# Mutating a nanobody against a bacterial STAS domain

A loop phenylalanine offers its aromatic ring beside a largely nonpolar helical surface on the target, a bacterial STAS domain-containing protein. The binder is a 125-residue nanobody, numbered sequentially along its chain. All structures and effects described here are computed predictions, not measurements.

Target sequence: MKPIFECDGEVCHISGATTFSYLDGLSKDLLTHAGKQQDMKIDLKQVSDCDSAFVALLMACLQIKKKQNQTLSLFGCPKKVLEMIDVYGLAESGIQIG

Starting nanobody: QVQLQESGGGTVQPGGSLKLSCSAAPEPGFSIDEMGWFRQAPGQEREFVAGIKWSGGSAYYADSVKGRFTISRDNAMNAVYLQMNSVKAEDTAVYYCAALLIGRGENLIILGLYWGQGTQVTVSS

Folding the sequences together gives this model.
Amino acid sequence: MKPIFECDGEVCHISGATTFSYLDGLSKDLLTHAGKQQDMKIDLKQVSDCDSAFVALLMACLQIKKKQNQTLSLFGCPKKVLEMIDVYGLAESGIQIG
Amino acid sequence: QVQLQESGGGTVQPGGSLKLSCSAAPEPGFSIDEMGWFRQAPGQEREFVAGIKWSGGSAYYADSVKGRFTISRDNAMNAVYLQMNSVKAEDTAVYYCAALLIGRGENLIILGLYWGQGTQVTVSS
């Protein structure tokens, strides 16, 4: 299922599959938003599938936010995202898990 | 960081075959996690074609190419290939190689997505 990225005020929502095959379109949306001068908050509750490509995209967003002295916060992470964050040692990256 | 070079593009008749190649040259300390092919026809969004995990993974395909295209890899050469059979006019596009790399920076695993410059495939009668 094609992923959808939509923002409602301060919180943005991603639904659908965030895998390698869908990454090109999703990356344009997320990186554009990361360039804004505000903290980035993403609800992942509706993500139906994901892989390491999604984590790579999230890290790209984090780097942008760090340059701006702002934060990236994730809510409702799927188990697979949490497992990859743990395996890759990203708990110390500055990514915030709520 | 990686340099990706596509090759093998060209003109092919409908029903014919063509093989695309992409070689990767990762910087020291980085390895390939996944590679794949995307394509973009004039006036269209770039779309996924095929992907393959670099270790233990299987190949997977967009519905529009299943049964006609085969992706394969050569881990020793850091290369991925796209065998295109039974090509159709709709397959005309610029084909882009994409690679997901994993490496270790100071105290942190680094994941990055990289794109080649593309190779033109034209299916013409």
């Amino acid at each position: 299922m094609k992923p959808i990225f939509e923002c409602d005020g301060e919180v943005c929502h991603i639904s659908g599959a965030t895998t390698f095959s869908y990454l090109d379109g999703l990356s344009k949306d997320l990186l554009t938003h990361a360039g804004k001068q505000q903290d980035m908050k993403i609800d992942l509750k509706q993500v139906s599938d994901c892989d390491s490509a999604f984590v790579a995209l999230l890290m790209a967003c984090l780097q942008i936010k760090k340059k701006q002295n702002q934060t990236l916060s994730l809510f409702g992470c799927p188990k697979k995202v949490l497992e990859m964050i743990d395996v890759y040692g990203l708990a110390e990256s500055g990514i915030q898990i709520g | 960081q990686v340099q990706l070079q596509e090759s093998g593009g060209g003109t092919v008749q409908p029903g014919g075959s063509l093989k695309l190649s992409c070689s990767a040259a990762p910087e020291p300390g980085f390895s390939i996690d996944e590679m794949g092919w995307f394509r973009q026809a004039p006036g269209q969004e770039r779309e996924f074609v095929a992907g393959i995990k670099w270790s233990g993974g299987s190949a997977y395909y967009a519905d529009s190419v299943k049964g006609r295209f085969t992706i394969s890899r050569d881990n020793a050469m850091n290369a991925v290939y796209l065998q295109m059979n039974s090509v159709k006019a709709e397959d005309t596009a610029v084909y882009y190689c994409a690679a997901l790399l994993i490496g270790r920076g100071e105290n942190l695993i680094i994941l990055g997505l990289y794109w080649g410059q593309g190779t033109q495939v034209t299916v013409s009668s």

Each mutant is made from the template, the best design so far, and only an improvement replaces it.

## Glu34 to Gln, Ile109 to Val

Predicted affinity after these mutations stands above that of the starting template, and both are kept. In CDR1, Glu34 sits near the like-charged target Asp51, whereas neutral Gln hydrogen-bonds to Asp51 and Ser52 while still touching Phe20. CDR3 residue 109 stays against target Tyr88. Relief of repulsion plausibly helps, though neither mutation is tested alone.

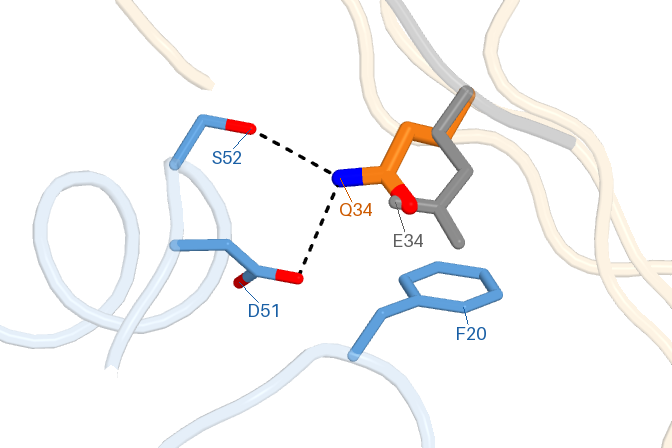
Glu34 to Gln, with the old side chain gray, the new one orange, and target Phe20, Asp51 and Ser52 blue. In every panel, a dashed line is a polar contact in that particular model; a bond that most other predictions lack is treated as absent in the text.

## Tyr60 to Trp, Leu113 to His

The sequence containing this pair is predicted to bind more loosely. Trp60 in CDR2 keeps target Phe20 and adds a hydrogen bond to Ser21. His113 in CDR3 keeps target Leu23 and adds Phe20. Placing polar histidine among hydrophobic groups may cost more than these contacts return.

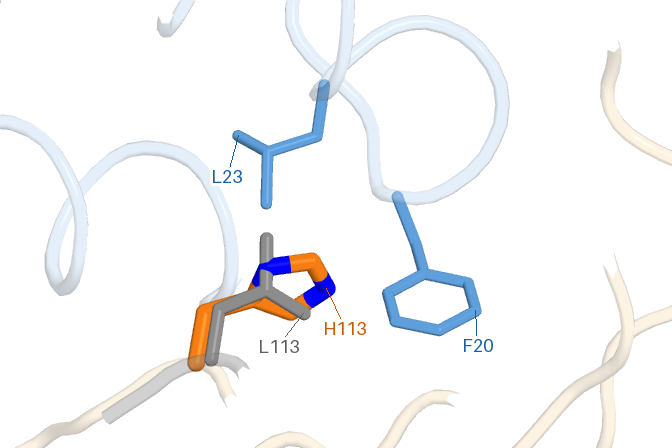
Leu113 to His beside target Phe20 and Leu23.

## Leu100 to Tyr, Leu111 to Ile

In the model, this CDR3 mutant looks like a far worse binder than the template. The original Leu100 meets target Phe20, Ser52 and Ala53, and Leu111 meets target Val55, Ala56 and Tyr88. The mutant cannot be placed reliably, so poor fit from added bulk or altered branching is only a guess.

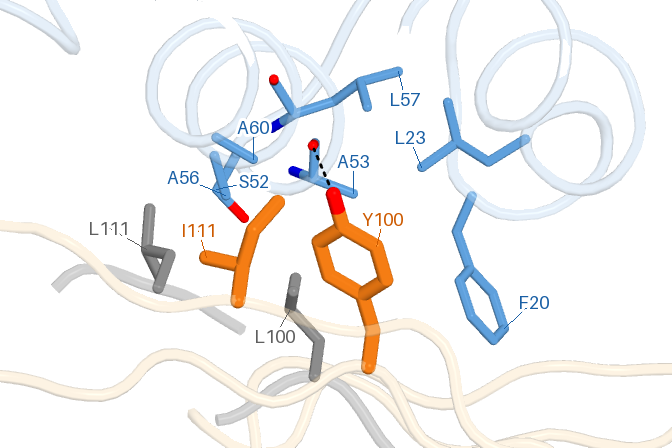
Leu100 to Tyr and Leu111 to Ile, with target residues including Phe20, Ala53 and Ala56.

## Ile102 to Trp, Leu111 to Trp

Computed affinity after these CDR3 mutations stands level with the template's. Residue 102 lets go of target Tyr88, while Trp111 trades target Val55 for Ser52 and Met59. Binder Leu100 loses target Ser52. Gains and losses may cancel.

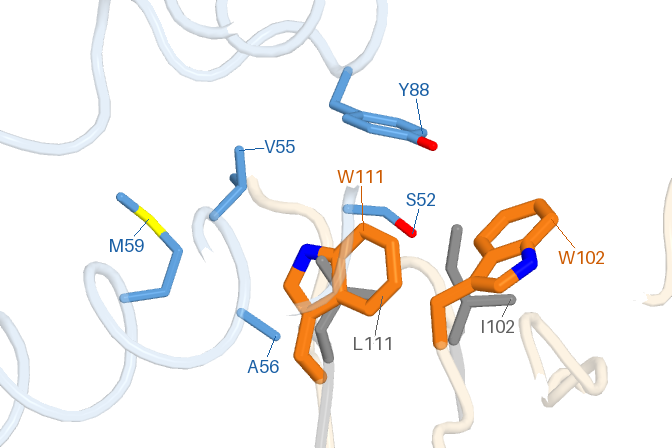
Leu111 to Trp and Ile102 to Trp near target Ser52, Met59 and Tyr88.

## Ala98 to Asp, Leu111 to Phe

With these CDR3 mutations, the nanobody is expected to bind more loosely. Phe111 keeps leucine's contacts and adds target Met59, but the binder shifts position. Asp98, like alanine, only grazes target Phe20, and an unpaired charge near that ring may be costly.

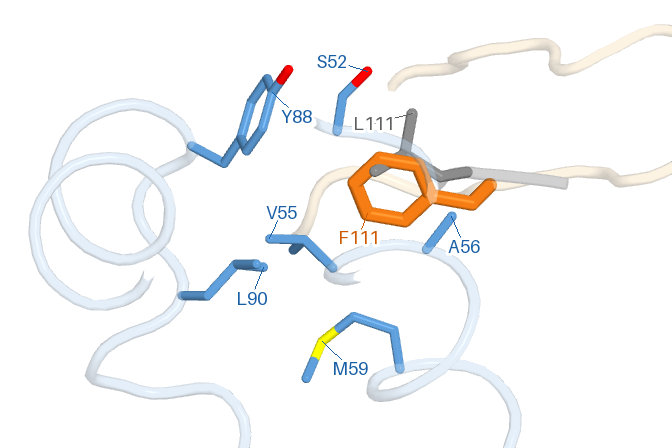
Leu111 to Phe among target Val55, Ala56, Met59 and Tyr88.

## Gln34 to Glu, Leu100 to Val

As modelled, this mutant looks like neither a better nor a worse binder. Glu34 gives up the CDR1 hydrogen bonds and again faces target Asp51, which now forms a possibly compensating salt bridge with binder Lys53. In CDR3, Val100 retains leucine's partners.

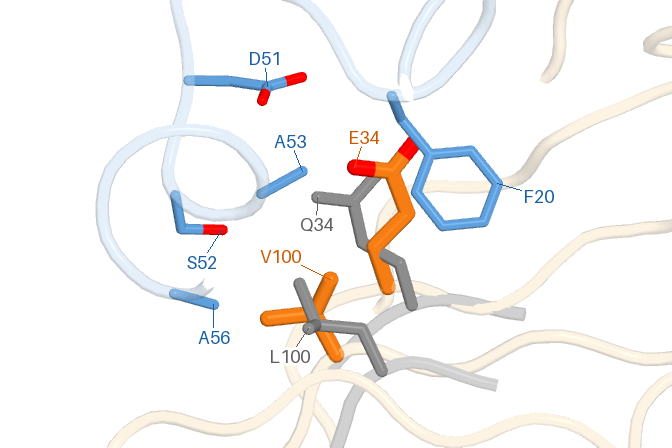
Leu100 to Val and Gln34 to Glu near target Phe20, Asp51 and Ser52.

## Leu100 to Val, Leu113 to Val

Predicted affinity after these CDR3 mutations stands far above the template's, and both carry forward. Val100 keeps target Phe20, Ser52 and Ala53, while Val113 adds target Ala56 and Leu57 to Leu23. Binder Leu111 gains target Ser52, and binder Trp115 gains target Leu23. Shorter side chains may let the loop settle closer to the helices, though the credit belongs to the pair.

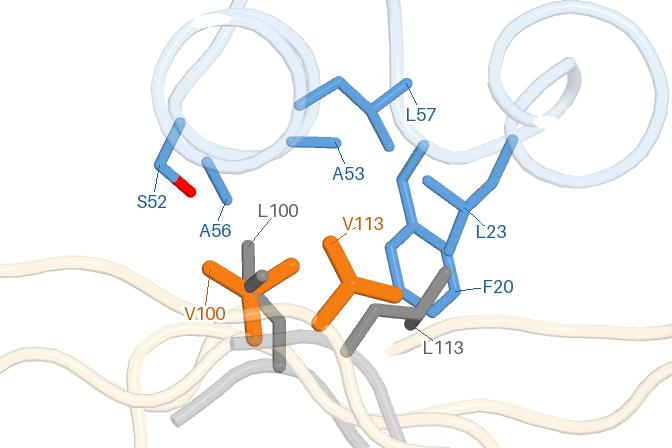
Leu100 to Val and Leu113 to Val against target Phe20, Leu23, Ala56 and Leu57.

## Leu108 to Ala, Leu111 to Arg

The sequence with these CDR3 mutations is computed to bind more loosely. Ala108 loses a faint contact with target Glu92. Leu111 covers target Ser52, Val55, Ala56, Met59 and Tyr88, but Arg retains only Met59, suggesting that charge suits this mostly nonpolar patch poorly.

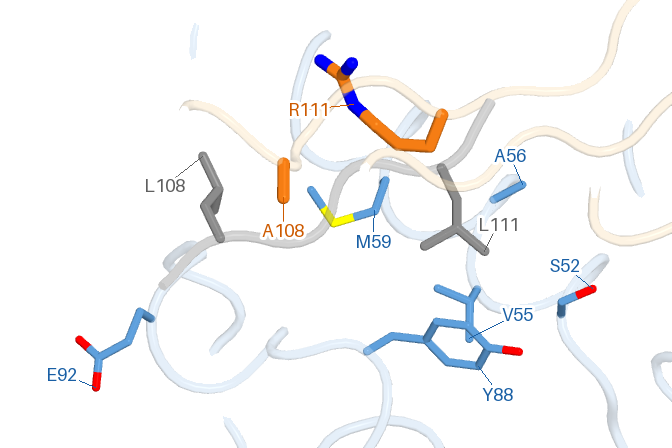
Leu111 to Arg and Leu108 to Ala, with target Met59, Tyr88 and Glu92.

## Gly36 to Trp, Ile110 to Phe

This mutant looks like a worse binder in the prediction. Gly36 in CDR1 skims target Phe20, whereas Trp reaches Leu23, Ala56 and Leu57. CDR3 residue 110 brushes target Tyr88 instead of Met59. The binder moves, perhaps to accommodate the indole, and its Gln34 loses the hydrogen bond to target Asp51.

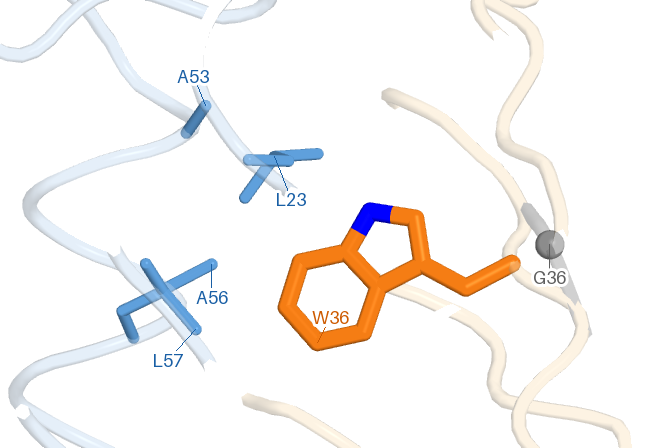
Gly36 to Trp near target Leu23, Ala56 and Leu57, with the old binder laid onto the new pose.

## Val109 to Ile, Leu111 to Pro

Modelled affinity after these CDR3 mutations stands level with the template's. Ile109 stays on target Tyr88 and adds a hydrogen bond between their backbones. Pro111 loses target Ser52 but preserves leucine's nonpolar contacts, which may explain the tolerance.

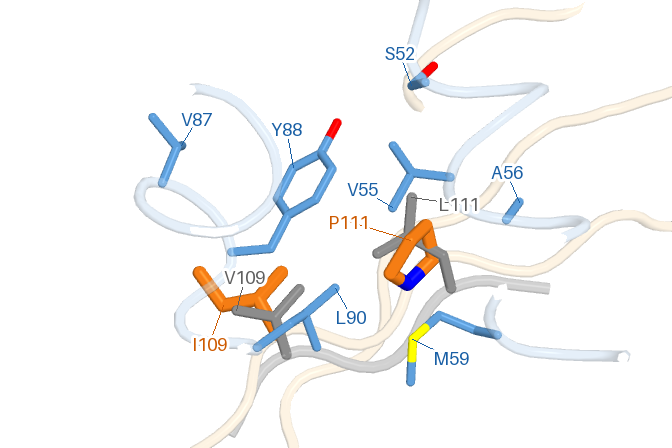
Leu111 to Pro and Val109 to Ile beside target Val55, Met59 and Tyr88.

## Gly36 to Pro, Leu111 to Ile

The sequence containing these mutations is predicted to bind far more loosely. No dependable arrangement emerges, so contacts cannot explain the loss. Proline could strain the CDR1 backbone near target Phe20, and isoleucine could fit poorly where CDR3's leucine meets target Val55 and Ala56.

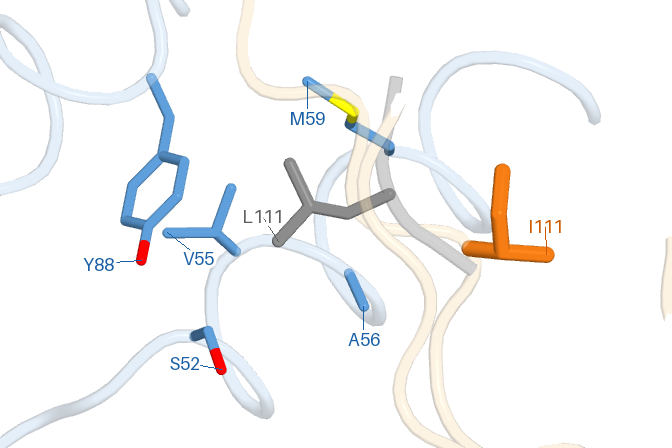
Leu111 to Ile near target Val55, Ala56 and Tyr88, with the mutant laid onto the template's pose.

## Gly51 to Ser, Tyr60 to Phe

This CDR2 mutant looks neither better nor worse in predicted binding. Ser51 rests against target Phe20, which glycine hardly reaches, while Phe60 and binder framework residue Phe48 lose that ring. The exchange appears roughly even.

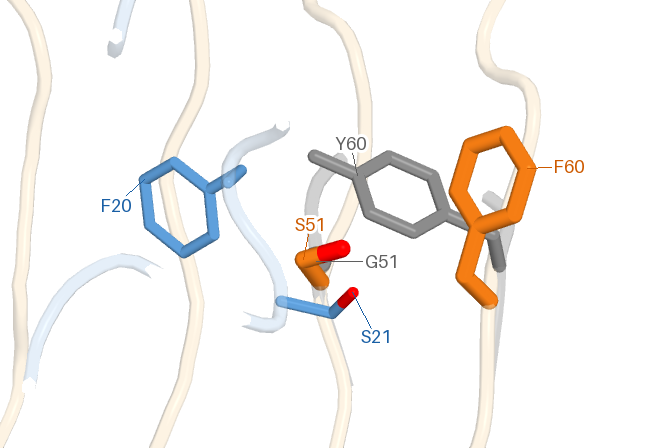
Gly51 to Ser and Tyr60 to Phe beside target Phe20 and Ser21.

## Gly51 to Lys, Ala98 to Gly

Computed affinity after these mutations stands far below the template's. Lys51 in CDR2 contacts target Phe20, hydrogen-bonds to Ser21 and forms a salt bridge with target Asp51. However, binder Phe48 and Tyr60 lose target Phe20, and CDR3's Gly98 no longer brushes target Leu23. Disturbed packing or a more flexible backbone may outweigh the polar gains.

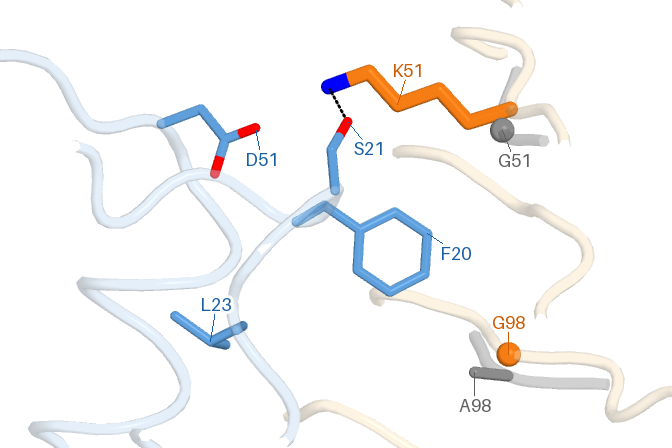
Gly51 to Lys and Ala98 to Gly, with target Phe20, Ser21, Leu23 and Asp51.

## Ala98 to Ile, Leu111 to Val

The nanobody carrying this CDR3 pair is expected to bind more loosely. Ile98 meets target Phe20 more fully than alanine, but Val111 keeps only target Val55 and Ala56, apparently falling short of Met59 and Tyr88. Binder Trp115 also loses target Leu23.

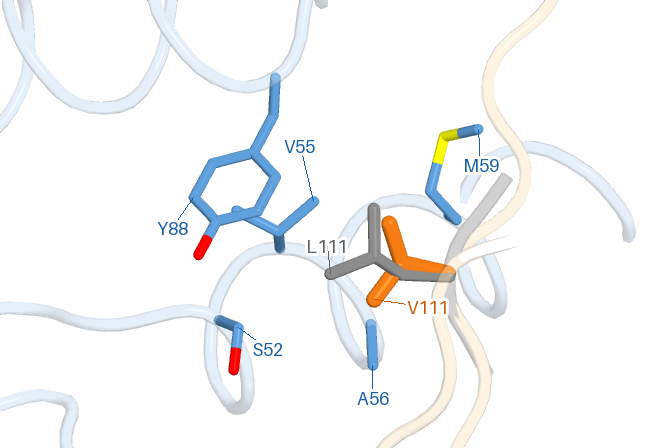
Leu111 to Val near target Val55, Ala56, Met59 and Tyr88.

## Leu101 to Gly, Gly112 to Gln

In the model, this CDR3 mutant looks like a better binder, and it becomes the template. Before and after, residue 101 has no stable target contact and residue 112 only grazes target Ala56. Binder Val109 moves from target Tyr88 to Leu90, and binder Leu111 loses target Ser52 and Met59. The contacts do not explain the gain, which may reflect loop shape.

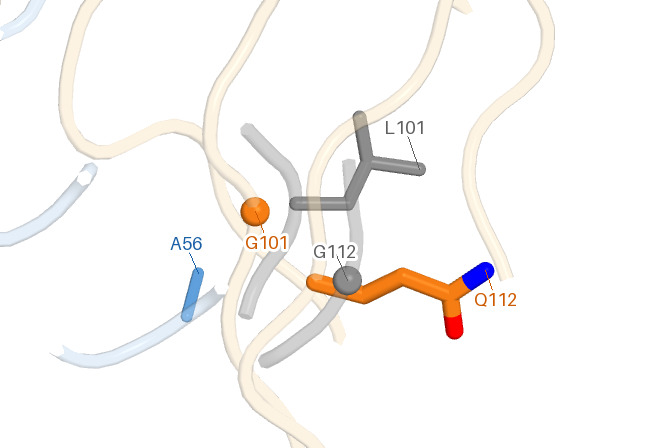
Gly112 to Gln and Leu101 to Gly, with target Ala56.

## Tyr60 to Arg, Leu111 to Phe

Predicted affinity after these mutations stands below the template's. In CDR2, Arg60 exchanges packing against target Phe20 for glancing contacts with Thr19, Ser21 and Asp49. In CDR3, Phe111 keeps leucine's partners and adds target Ser52. Either the lost aromatic contact or the bulkier residue 111 could be responsible.

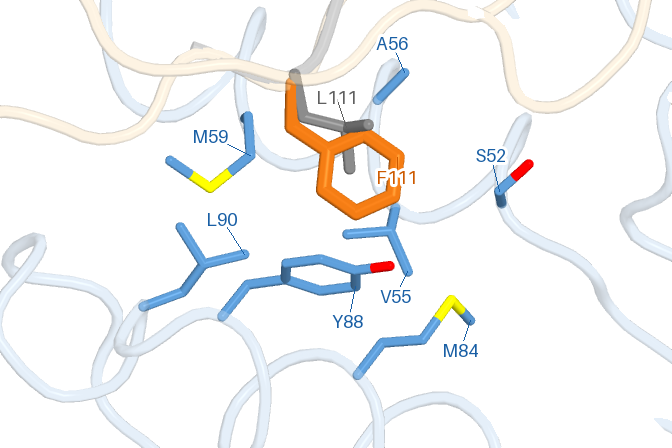
Leu111 to Phe among target Ser52, Val55, Ala56 and Tyr88.

## What this target wants from a binder

The best design combines Glu34 to Gln, Leu100 to Val, Leu101 to Gly, Ile109 to Val, Gly112 to Gln and Leu113 to Val. It is predicted to bind far better than the start, with a confidently modelled interface.

Final nanobody: QVQLQESGGGTVQPGGSLKLSCSAAPEPGFSIDQMGWFRQAPGQEREFVAGIKWSGGSAYYADSVKGRFTISRDNAMNAVYLQMNSVKAEDTAVYYCAAVGIGRGENLVILQVYWGQGTQVTVSS

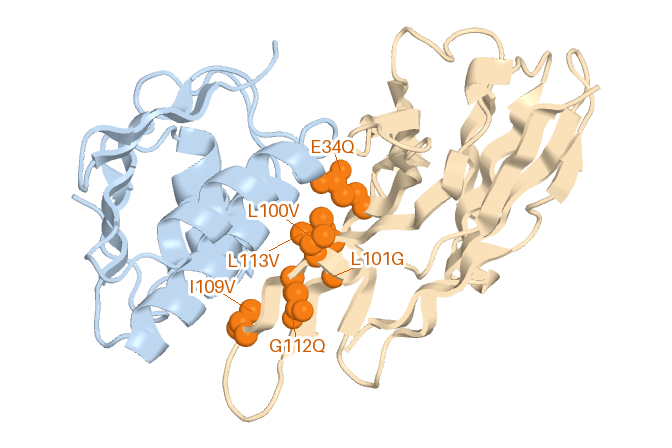
The final complex, with the target pale blue, the binder pale orange and the mutated side chains as orange spheres.

The predictions favor surrounding target Phe20 with binder aromatics Phe38, Phe48 and Tyr60, alongside a neutral hydrogen-bonding residue at 34 facing target Asp51 and Ser52. Binder Asp33 also hydrogen-bonds to target Ser52, while framework Arg46 and Glu45 pair with target Asp24 and Lys28, respectively.

In CDR3, they favor compact valines at 100 and 113, with nonpolar residues at 102 and 109 against target Tyr88 and Leu90. Leucine at 111 suits target Val55, Ala56 and Tyr88. Mutants carrying Pro or Trp there hold level, those with Phe, Val or Arg fall behind, and those with Ile fall far behind.

The predictions also discourage Trp or Pro at binder position 36, Lys at 51, Trp or Arg at 60, His at 113 and replacing Ala98. Because mutations come in pairs, each single-position preference remains an inference. Extra contacts alone do not ensure better predicted binding, especially when they displace existing packing.